# Ranked mutants of a minibinder against restriction endonuclease subunit S

A histidine, set among leucines, a methionine and a phenylalanine along a helix, marks the site considered here on restriction endonuclease subunit S from Enterobacterales. The binder is a 65-residue minibinder with two helices. All structures and effects on binding described below are computed, and none is measured.

Target sequence, possibly one domain of the protein: MEKIVYSDIANFIPGVNLSRIELEESGEKYRLYTAQLHQEDDWQPAVSISDKEQVVVSTQNLKVTCANDVVINLANAKAVIVKEAHAGRVMGNNFVRVELDVSRVSPLFWIWHFNESKAVAQQKLFHLQGSTVPKLSLQMVRQFEMDLPALKKQQEIGGLYLHLRMKSYFQYRLIELKQQSYLAQIETILK

Starting binder sequence: MKLSKDELSEVRDKKSNDAIKRAARYYKDLDEIFENLKKSGGLENLSALMRAYSLKDQREERAAA

The two are predicted to dock like this:
């Protein structure tokens, strides 16, 4: 099985430095790709927090997210597939777009490897030392190693990974709905 | 025209039970979606795979409190 380095099969393109973008009331308004949207794209069960839409105004022609983009959040060291509903948004430089050589590596297989593999998990753990909010180094990510099975095998693993993530998400949703129902029933007993 | 306290509780309970049934149905549907993608070779097509799992929960995912 071929062993490769991430930089052999991917280009890593950081988002824009939002603090350096000229903010004008008369420029084009861009919605932002936020950490909350990234968490939703990870199918993470999350506390529902009502965020107001974050925007920037710029006279520049800023690049935006596309459906099925692969994006790392360096702040939480997670990679996701951008959902269609979250396309058309500007990413700040905590986010990195991953351009994969899809002739060699399946996007969902790569995401599984980055998010879940033991080899990568050990390197991520070193970043938790000495910081309360660890941020992954992009230079380190470029040097991560992976074994590269046949593409069909990668697609089976990547498909299964997404499937199991979806099942886990809906299991949490069922638990949450049942808890809401139990609490509502308790309220009726008090009366 | 007023609903009794018991009738209001039943309406609320029915809405909660319907939401539970919908979520349980989506959970079961996921297994069928995955098996169909495997049989049709759809696991190799990222766009088709993401569309198949981009379920109707978008409305509930972004609903305002």
């Amino acid at each position: 099985m071929e062993k490769i380095v991430y930089s052999d099969i991917a280009n890593f393109i950081p988002g824009v430095n939002l603090s350096r973008i000229e903010l004008e009331e008369s420029g084009e308004k861009y919605r932002l790709y936020t950490a909350q949207l990234h968490q939703e794209d990870d199918w993470q069960p999350a506390v529902s927090i009502s965020d107001k839409e974050q925007v920037v105004v710029s006279t520049q022609n800023l690049k935006v997210t596309c459906a099925n983009d692969v994006v790392i959040n360096l702040a939480n060291a997670k990679a996701v597939i951008v959902k269609e509903a979250h396309a058309g948004r500007v990413m700040g430089n905590n986010f990195v777009r991953v351009e994969l050589d899809v002739s060699r590596v399946s996007p969902l297989f790569w995401i599984w490897h980055f998010n879940e593999s033991k080899a990568v998990a050990q390197q991520k753990l070193f970043h938790l030392q000495g910081s309360t909010v660890p941020k992954l180094s992009l230079q380190m990510v470029r040097q991560f190693e992976m074994d590269l099975p046949a593409l069909k095998k990668q697609q089976e693993i990547g498909g299964l990974y997404l499937h199991l993530r979806m099942k886990s998400y809906f299991q949490y949703r069922l638990i949450e709905l049942k808890q809401q129902s139990y609490l509502a029933q308790i309220e009726t007993i008090l009366k | 025209m007023k609903l009794s306290k018991d009738e209001l509780s039943e309406v609320r309970d029915k809405k909660s039970n319907d939401a539970i049934k919908r979520a349980a149905r989506y959970y079961k549907d996921l297994d069928e979606i995955f098996e169909n993608l495997k049989k049709s070779g759809g696991l190799e097509n990222l766009s088709a795979l993401m569309r198949a799992y981009s379920l109707k929960d978008q409305r509930e995912e972004r609903a305002a409190a």

Each mutant is made from, and compared with, the current lead, which is initially the starting design.

(1) Mutating binder serine 16 to isoleucine ranks higher. The starting design cannot be placed reliably on the target, whereas the mutant docks with Ile16, in helix 1, against target Gln180 and Ser181. A larger nonpolar side chain probably offers more surface to bury there. This mutant becomes the current lead.

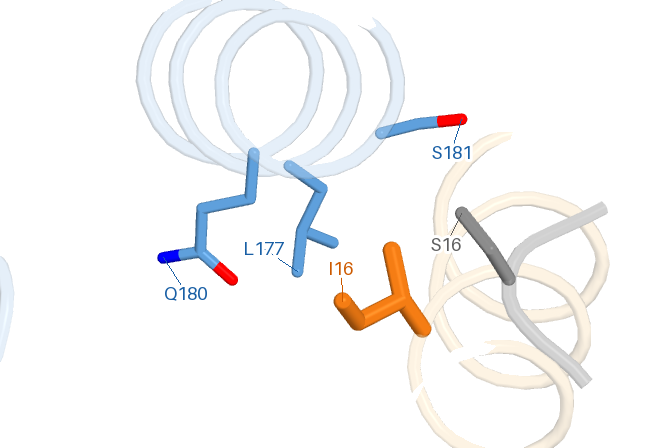
Binder serine 16 (gray) to isoleucine (orange), with target Leu177, Gln180 and Ser181 (blue). Only one of the repeated predictions is pictured each time, with dashes for its possible hydrogen bonds; the text counts only contacts that most of the models share.

(2) Alanine 19 to glutamate with leucine 30 to methionine, both in helix 1, ranks lower. Glu19 keeps alanine's contact with target Leu177 and adds a salt bridge to Arg173. Met30 retains target Met166 and Lys167 and also reaches Phe170. The added contacts do not explain the decline, and neither mutation can be singled out.

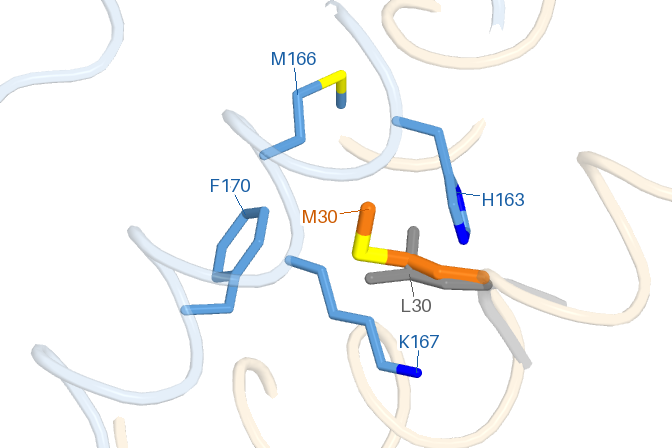
Leucine 30 to methionine, with target His163, Met166, Lys167 and Phe170.

(3) With phenylalanine 34 to threonine, the design ranks far lower. In the current lead, this helix 1 ring lies against target Gly159, Leu160 and His163, but the mutant has no dependable placement. This lead appears to rely on packing that the smaller, more polar threonine cannot supply.

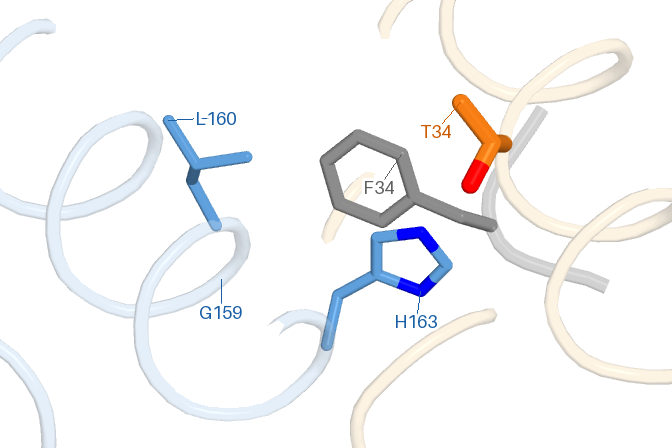
Phenylalanine 34 to threonine, overlaid on the lead's pose, with target Gly159, Leu160 and His163.

(4) Combining alanine 23 to isoleucine with phenylalanine 34 to asparagine ranks far lower. In the lead, Ala23 of helix 1 touches target Leu174 while Phe34 covers the patch around Leu160. The mutant's docking is uncertain. Losing the ring may be enough to account for this, so the effect of Ile23 remains unknown.

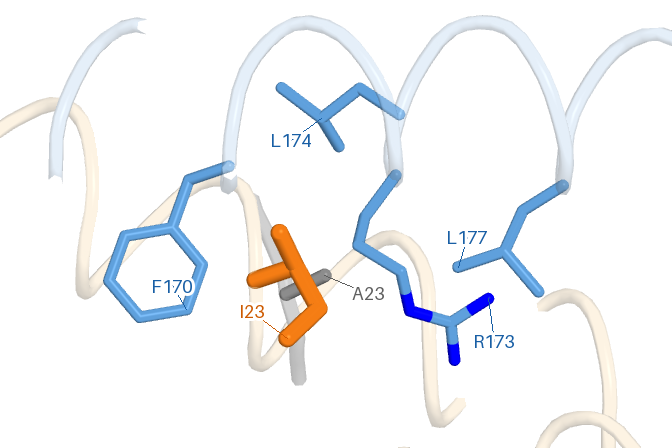
Alanine 23 to isoleucine, with target Phe170, Arg173, Leu174 and Leu177.

(5) Tyrosine 53 to histidine, in helix 2, lowers the ranking. Tyr53 rests on target Leu162 and Met166 and hydrogen-bonds to His163, while the mutant finds no convincing fit. The shorter, more polar histidine may be unable to serve both roles.

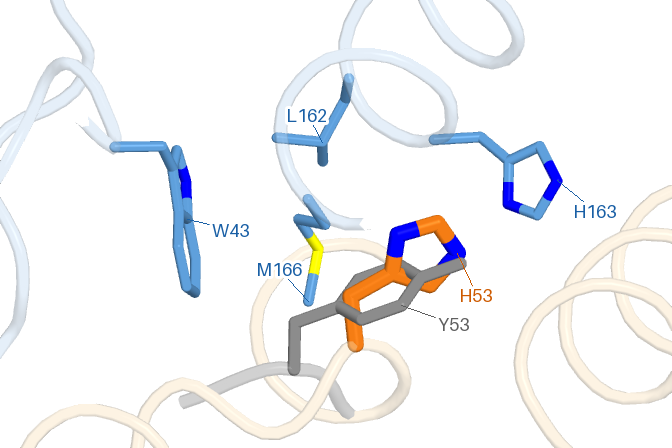
Tyrosine 53 to histidine, with target Trp43, Leu162, His163 and Met166.

(6) The leucine 30 to alanine mutant ranks lower. Leu30 sits against target Met166 and Lys167, and trimming it leaves the binder's position unresolved. A methyl group is probably too short to fill that space.

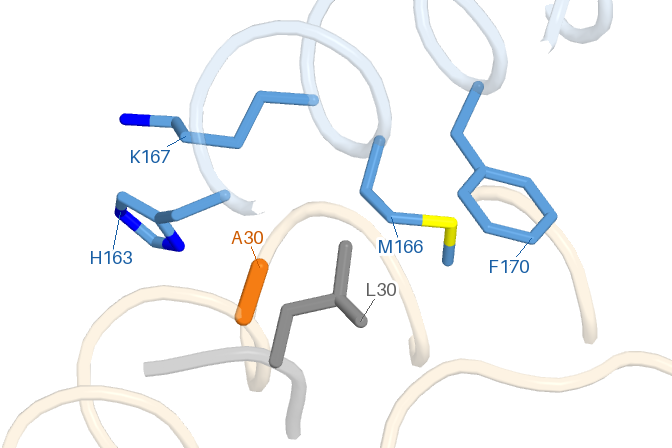
Leucine 30 to alanine, with target His163, Met166, Lys167 and Phe170.

(7) Changing leucine 30 to phenylalanine ranks far lower. No reliable complex is predicted, although the side chain facing target Met166 and Lys167 remains hydrophobic. Taken with the alanine mutant, this suggests that size and shape both matter, and that a rigid ring crowds a space that suits leucine.

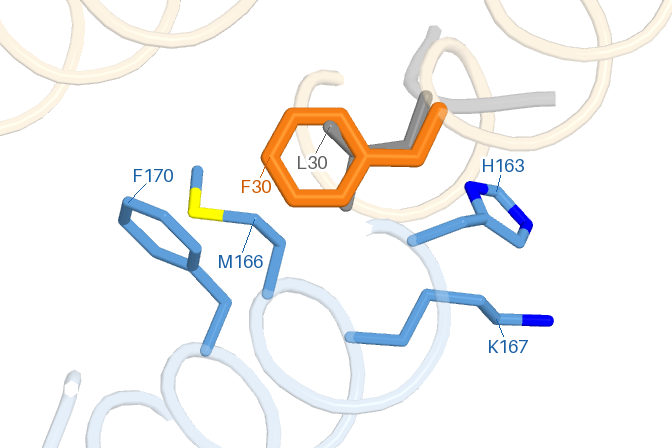
Leucine 30 to phenylalanine, with target His163, Met166, Lys167 and Phe170.

(8) Leucine 43 to serine, in helix 2, sends the design far lower in the ranking. Leu43 only grazes target Gln155 and Gly159, so its contacts hardly explain why the mutant cannot be docked with confidence. Leucine may instead support the binder's own fold, as it favors a helix more than serine does.

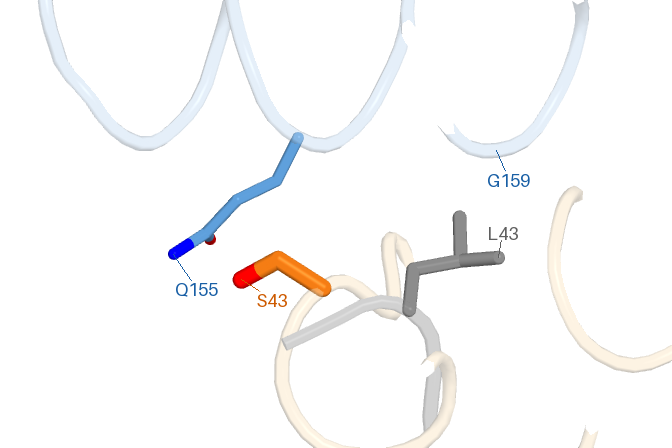
Leucine 43 to serine, overlaid on the lead's pose, with target Gln155 and Gly159.

(9) Glutamate 60 to aspartate leaves the ranking essentially unchanged. Glu60, in helix 2, touches target Phe170 and forms a salt bridge with Arg173, whereas the shorter aspartate makes no lasting contact. Those interactions seem dispensable. The current lead is retained.

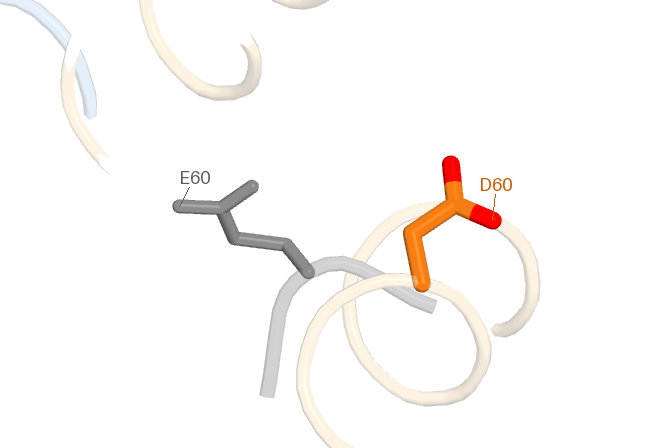
Glutamate 60 to aspartate, with the lead overlaid on the mutant's pose and no target residue near enough to draw.

(10) Together, aspartate 31 to asparagine and tyrosine 53 to leucine rank far lower. In the lead, Asp31 of helix 1 forms a salt bridge with target Lys167, and both Asp31 and Tyr53 hydrogen-bond to target His163. The mutant lacks the charge of one and the hydroxyl-bearing ring of the other, and its placement is doubtful. Either loss could be responsible.

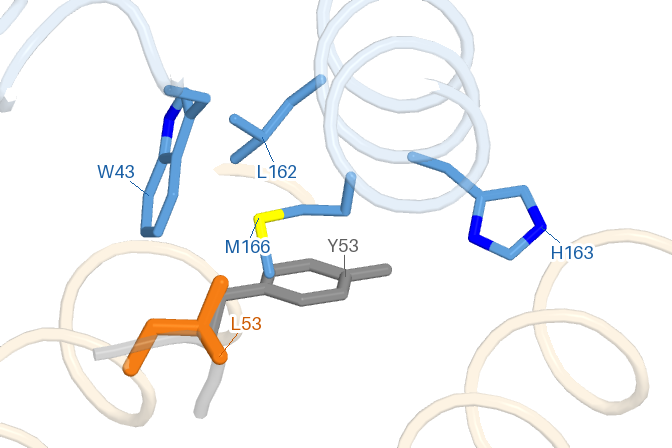
Tyrosine 53 to leucine, overlaid on the lead's pose, with target Trp43, Leu162, His163 and Met166.

(11) Mutating arginine 51 to leucine ranks lower. Arg51, in helix 2, has no persistent target partner in the current lead, yet the mutant loses a well-defined binding mode. The lead's contacts offer no explanation.

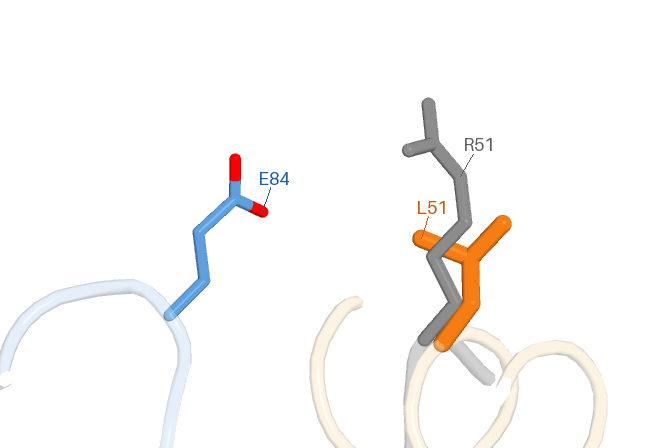
Arginine 51 to leucine, with target Glu84.

(12) Isoleucine 20 to tyrosine with glutamate 61 to lysine ranks about level with the current lead. In helix 1, position 20 keeps target Leu177 and exchanges Lys178 for Leu174. In helix 2, position 61 gives up a hydrogen bond to target Tyr169 and finds no stable replacement. The mutations may each be neutral or may offset one another, and neither is kept.

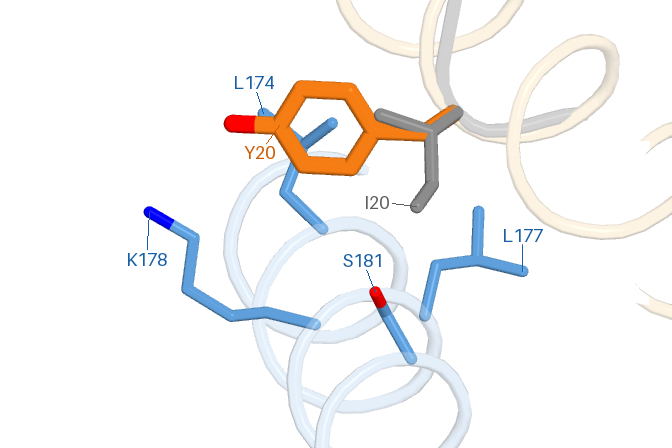
Isoleucine 20 to tyrosine, with target Leu174, Leu177, Lys178 and Ser181.

(13) With aspartate 57 to valine, the design ranks far higher. Asp57, in helix 2, touches target Trp43 and pairs with Lys83. Val57 gives up that salt bridge, keeps Trp43 and adds target Met166 and Phe170, a nonpolar cluster that probably suits valine better than a carboxylate. The binder also shifts. Its Leu30 gains packing and a backbone hydrogen bond with target His163, and its Leu43 meets target Glu156. Meanwhile, binder Tyr27 leaves target Phe170, binder Phe34 leaves target Gly159, and binder Asp31 loses its hydrogen bond to His163. This mutant becomes the current lead.

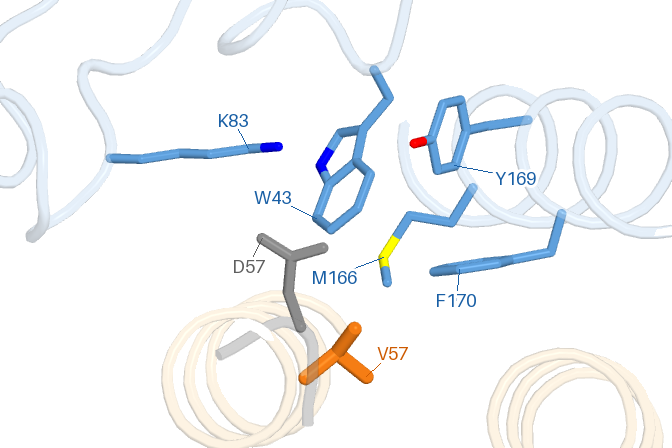
Aspartate 57 to valine, with target Trp43, Lys83, Met166, Tyr169 and Phe170.

(14) Tyrosine 27 to glutamate makes little difference to the ranking. Tyr27, in helix 1, leans on target Lys167 and Gln171. Glu27 forms a salt bridge with the former and both touches and hydrogen-bonds to the latter, while binder Arg62 gains a salt bridge to target Glu84. The cost of stripping water from these charged groups may cancel their benefit. The lead stands.

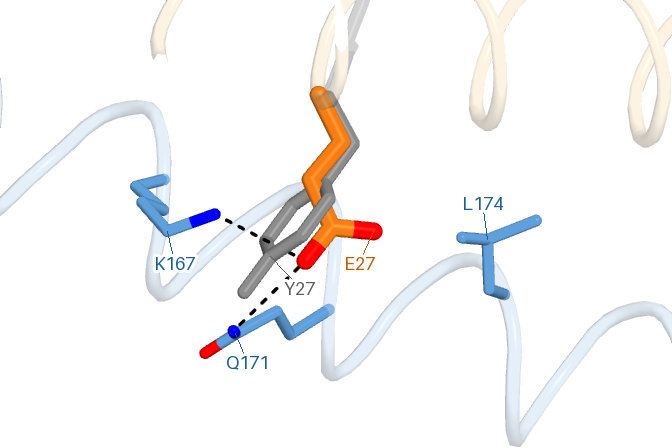
Tyrosine 27 to glutamate, with target Lys167, Gln171 and Leu174.

(15) The mutant carrying alanine 19 to tyrosine and leucine 46 to valine ranks far lower. In the lead, Ala19 meets target Leu177, and Leu46 of helix 2 covers target Gly159 and Leu160. The mutant has no trustworthy docked structure. Tyrosine may be too bulky or valine too short, but their effects cannot be separated.

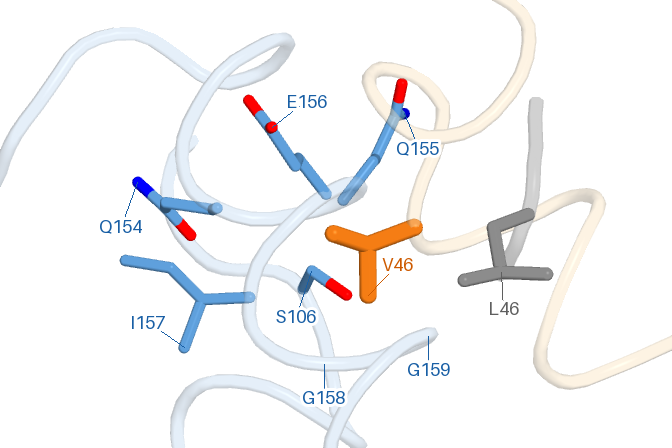
Leucine 46 to valine, overlaid on the lead's pose, with target Ser106 and Gln154 through Gly159.

(16) Changing glutamate 44 to tyrosine ranks far lower. Glu44, in helix 2, lies against target Lys152, and the mutant's orientation is uncertain. An acidic side chain plausibly complements that lysine in a way that a bulky neutral ring cannot.

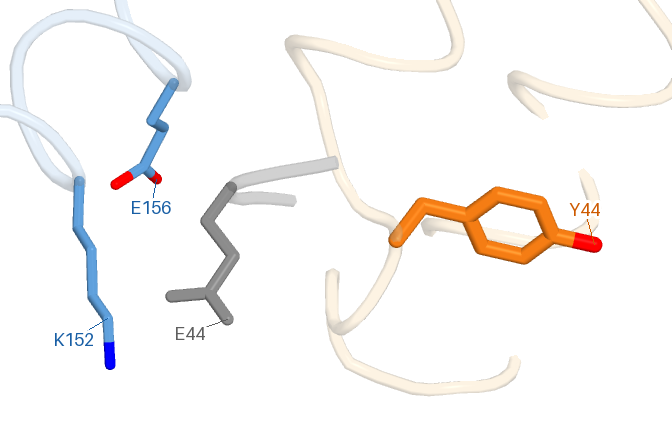
Glutamate 44 to tyrosine, overlaid on the lead's pose, with target Lys152 and Glu156.

(17) Tyrosine 27 to histidine ranks roughly the same as the current lead. His27 keeps tyrosine's packing against target Gln171 and hydrogen-bonds to both Gln171 and Lys167. As with glutamate, new polar bonds seem only to make up for the lost packing on Lys167, and the mutation is not carried forward.

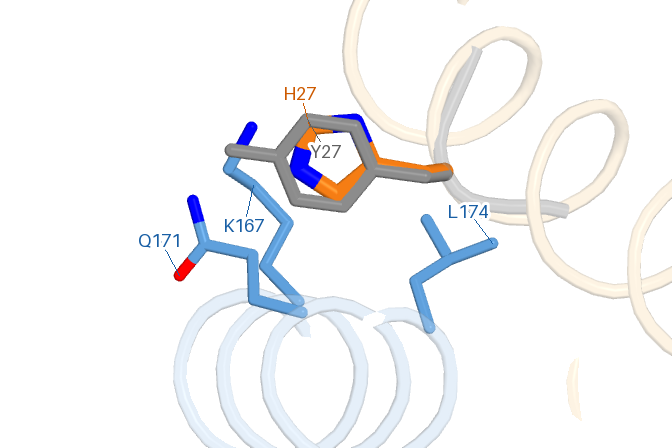
Tyrosine 27 to histidine, with target Lys167, Gln171 and Leu174.

(18) Combining tyrosine 27 to isoleucine with phenylalanine 34 to threonine ranks higher. Ile27 keeps target Lys167 and Gln171 and adds the nonpolar Phe170 and Leu174. Thr34 loses target Leu160 but stays against His163, now with a hydrogen bond. Binder Ala23 reaches target Phe170, and binder Asp31 regains its hydrogen bond to His163 and lies against Lys167, while the backbone bond from binder Leu30 to His163 disappears. Thr34 alone ranks far lower in mutant 3, so its effect apparently depends on context, perhaps on Val57 or Ile27 supplying packing elsewhere. Neither mutation can be credited separately, and both are kept.

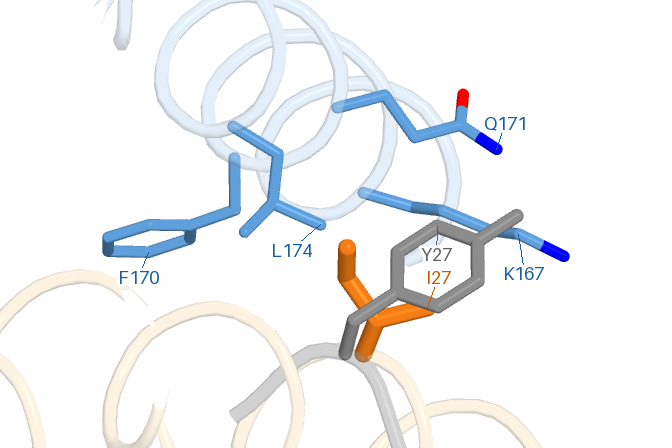
Tyrosine 27 to isoleucine, with target Lys167, Phe170, Gln171 and Leu174.

Mutant 18 is the best design overall, carrying Ile16, Ile27, Thr34 and Val57. It ranks far higher than the start, and its interface is predicted with confidence.

Final binder sequence: MKLSKDELSEVRDKKINDAIKRAARYIKDLDEITENLKKSGGLENLSALMRAYSLKVQREERAAA

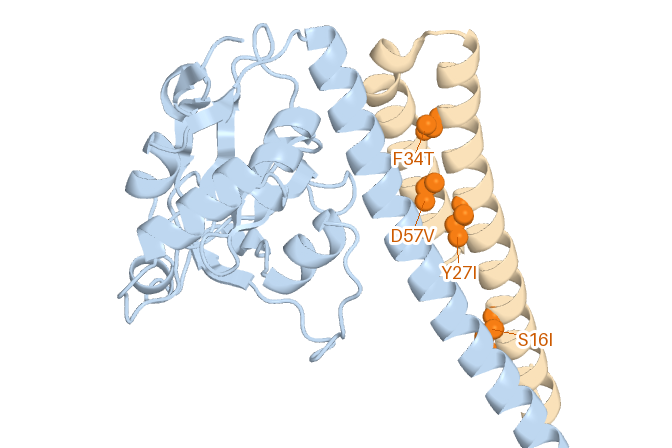
The final complex, with the target pale blue, the binder pale orange and the side chains that differ from the start as orange spheres.

The predictions favor a binder that covers the target helix from Gly159 to Ser181 with mainly aliphatic side chains. These include valine at binder position 57 against target Met166 and Phe170, leucine at 30 against His163, Met166 and Lys167, and isoleucine at 16 against Ser181. Position 27 tolerates varied chemistry, with isoleucine extending the cover to target Phe170 and Leu174. Polar partners border this strip in the final model: binder Asp31 and Thr34 hydrogen-bond to target His163, and binder Asp31, Glu44 and Arg62 pair with target Lys167, Lys152 and Glu84, respectively.

The predictions disfavor aspartate at binder position 57, alanine or phenylalanine at 30, and tyrosine at 44. In the lead preceding Val57, they also disfavor serine at 43, leucine at 51, histidine at 53 and threonine alone at 34. Extra salt bridges or hydrogen bonds do not by themselves ensure a higher rank, and well-fitted nonpolar packing appears to matter more for predicted binding.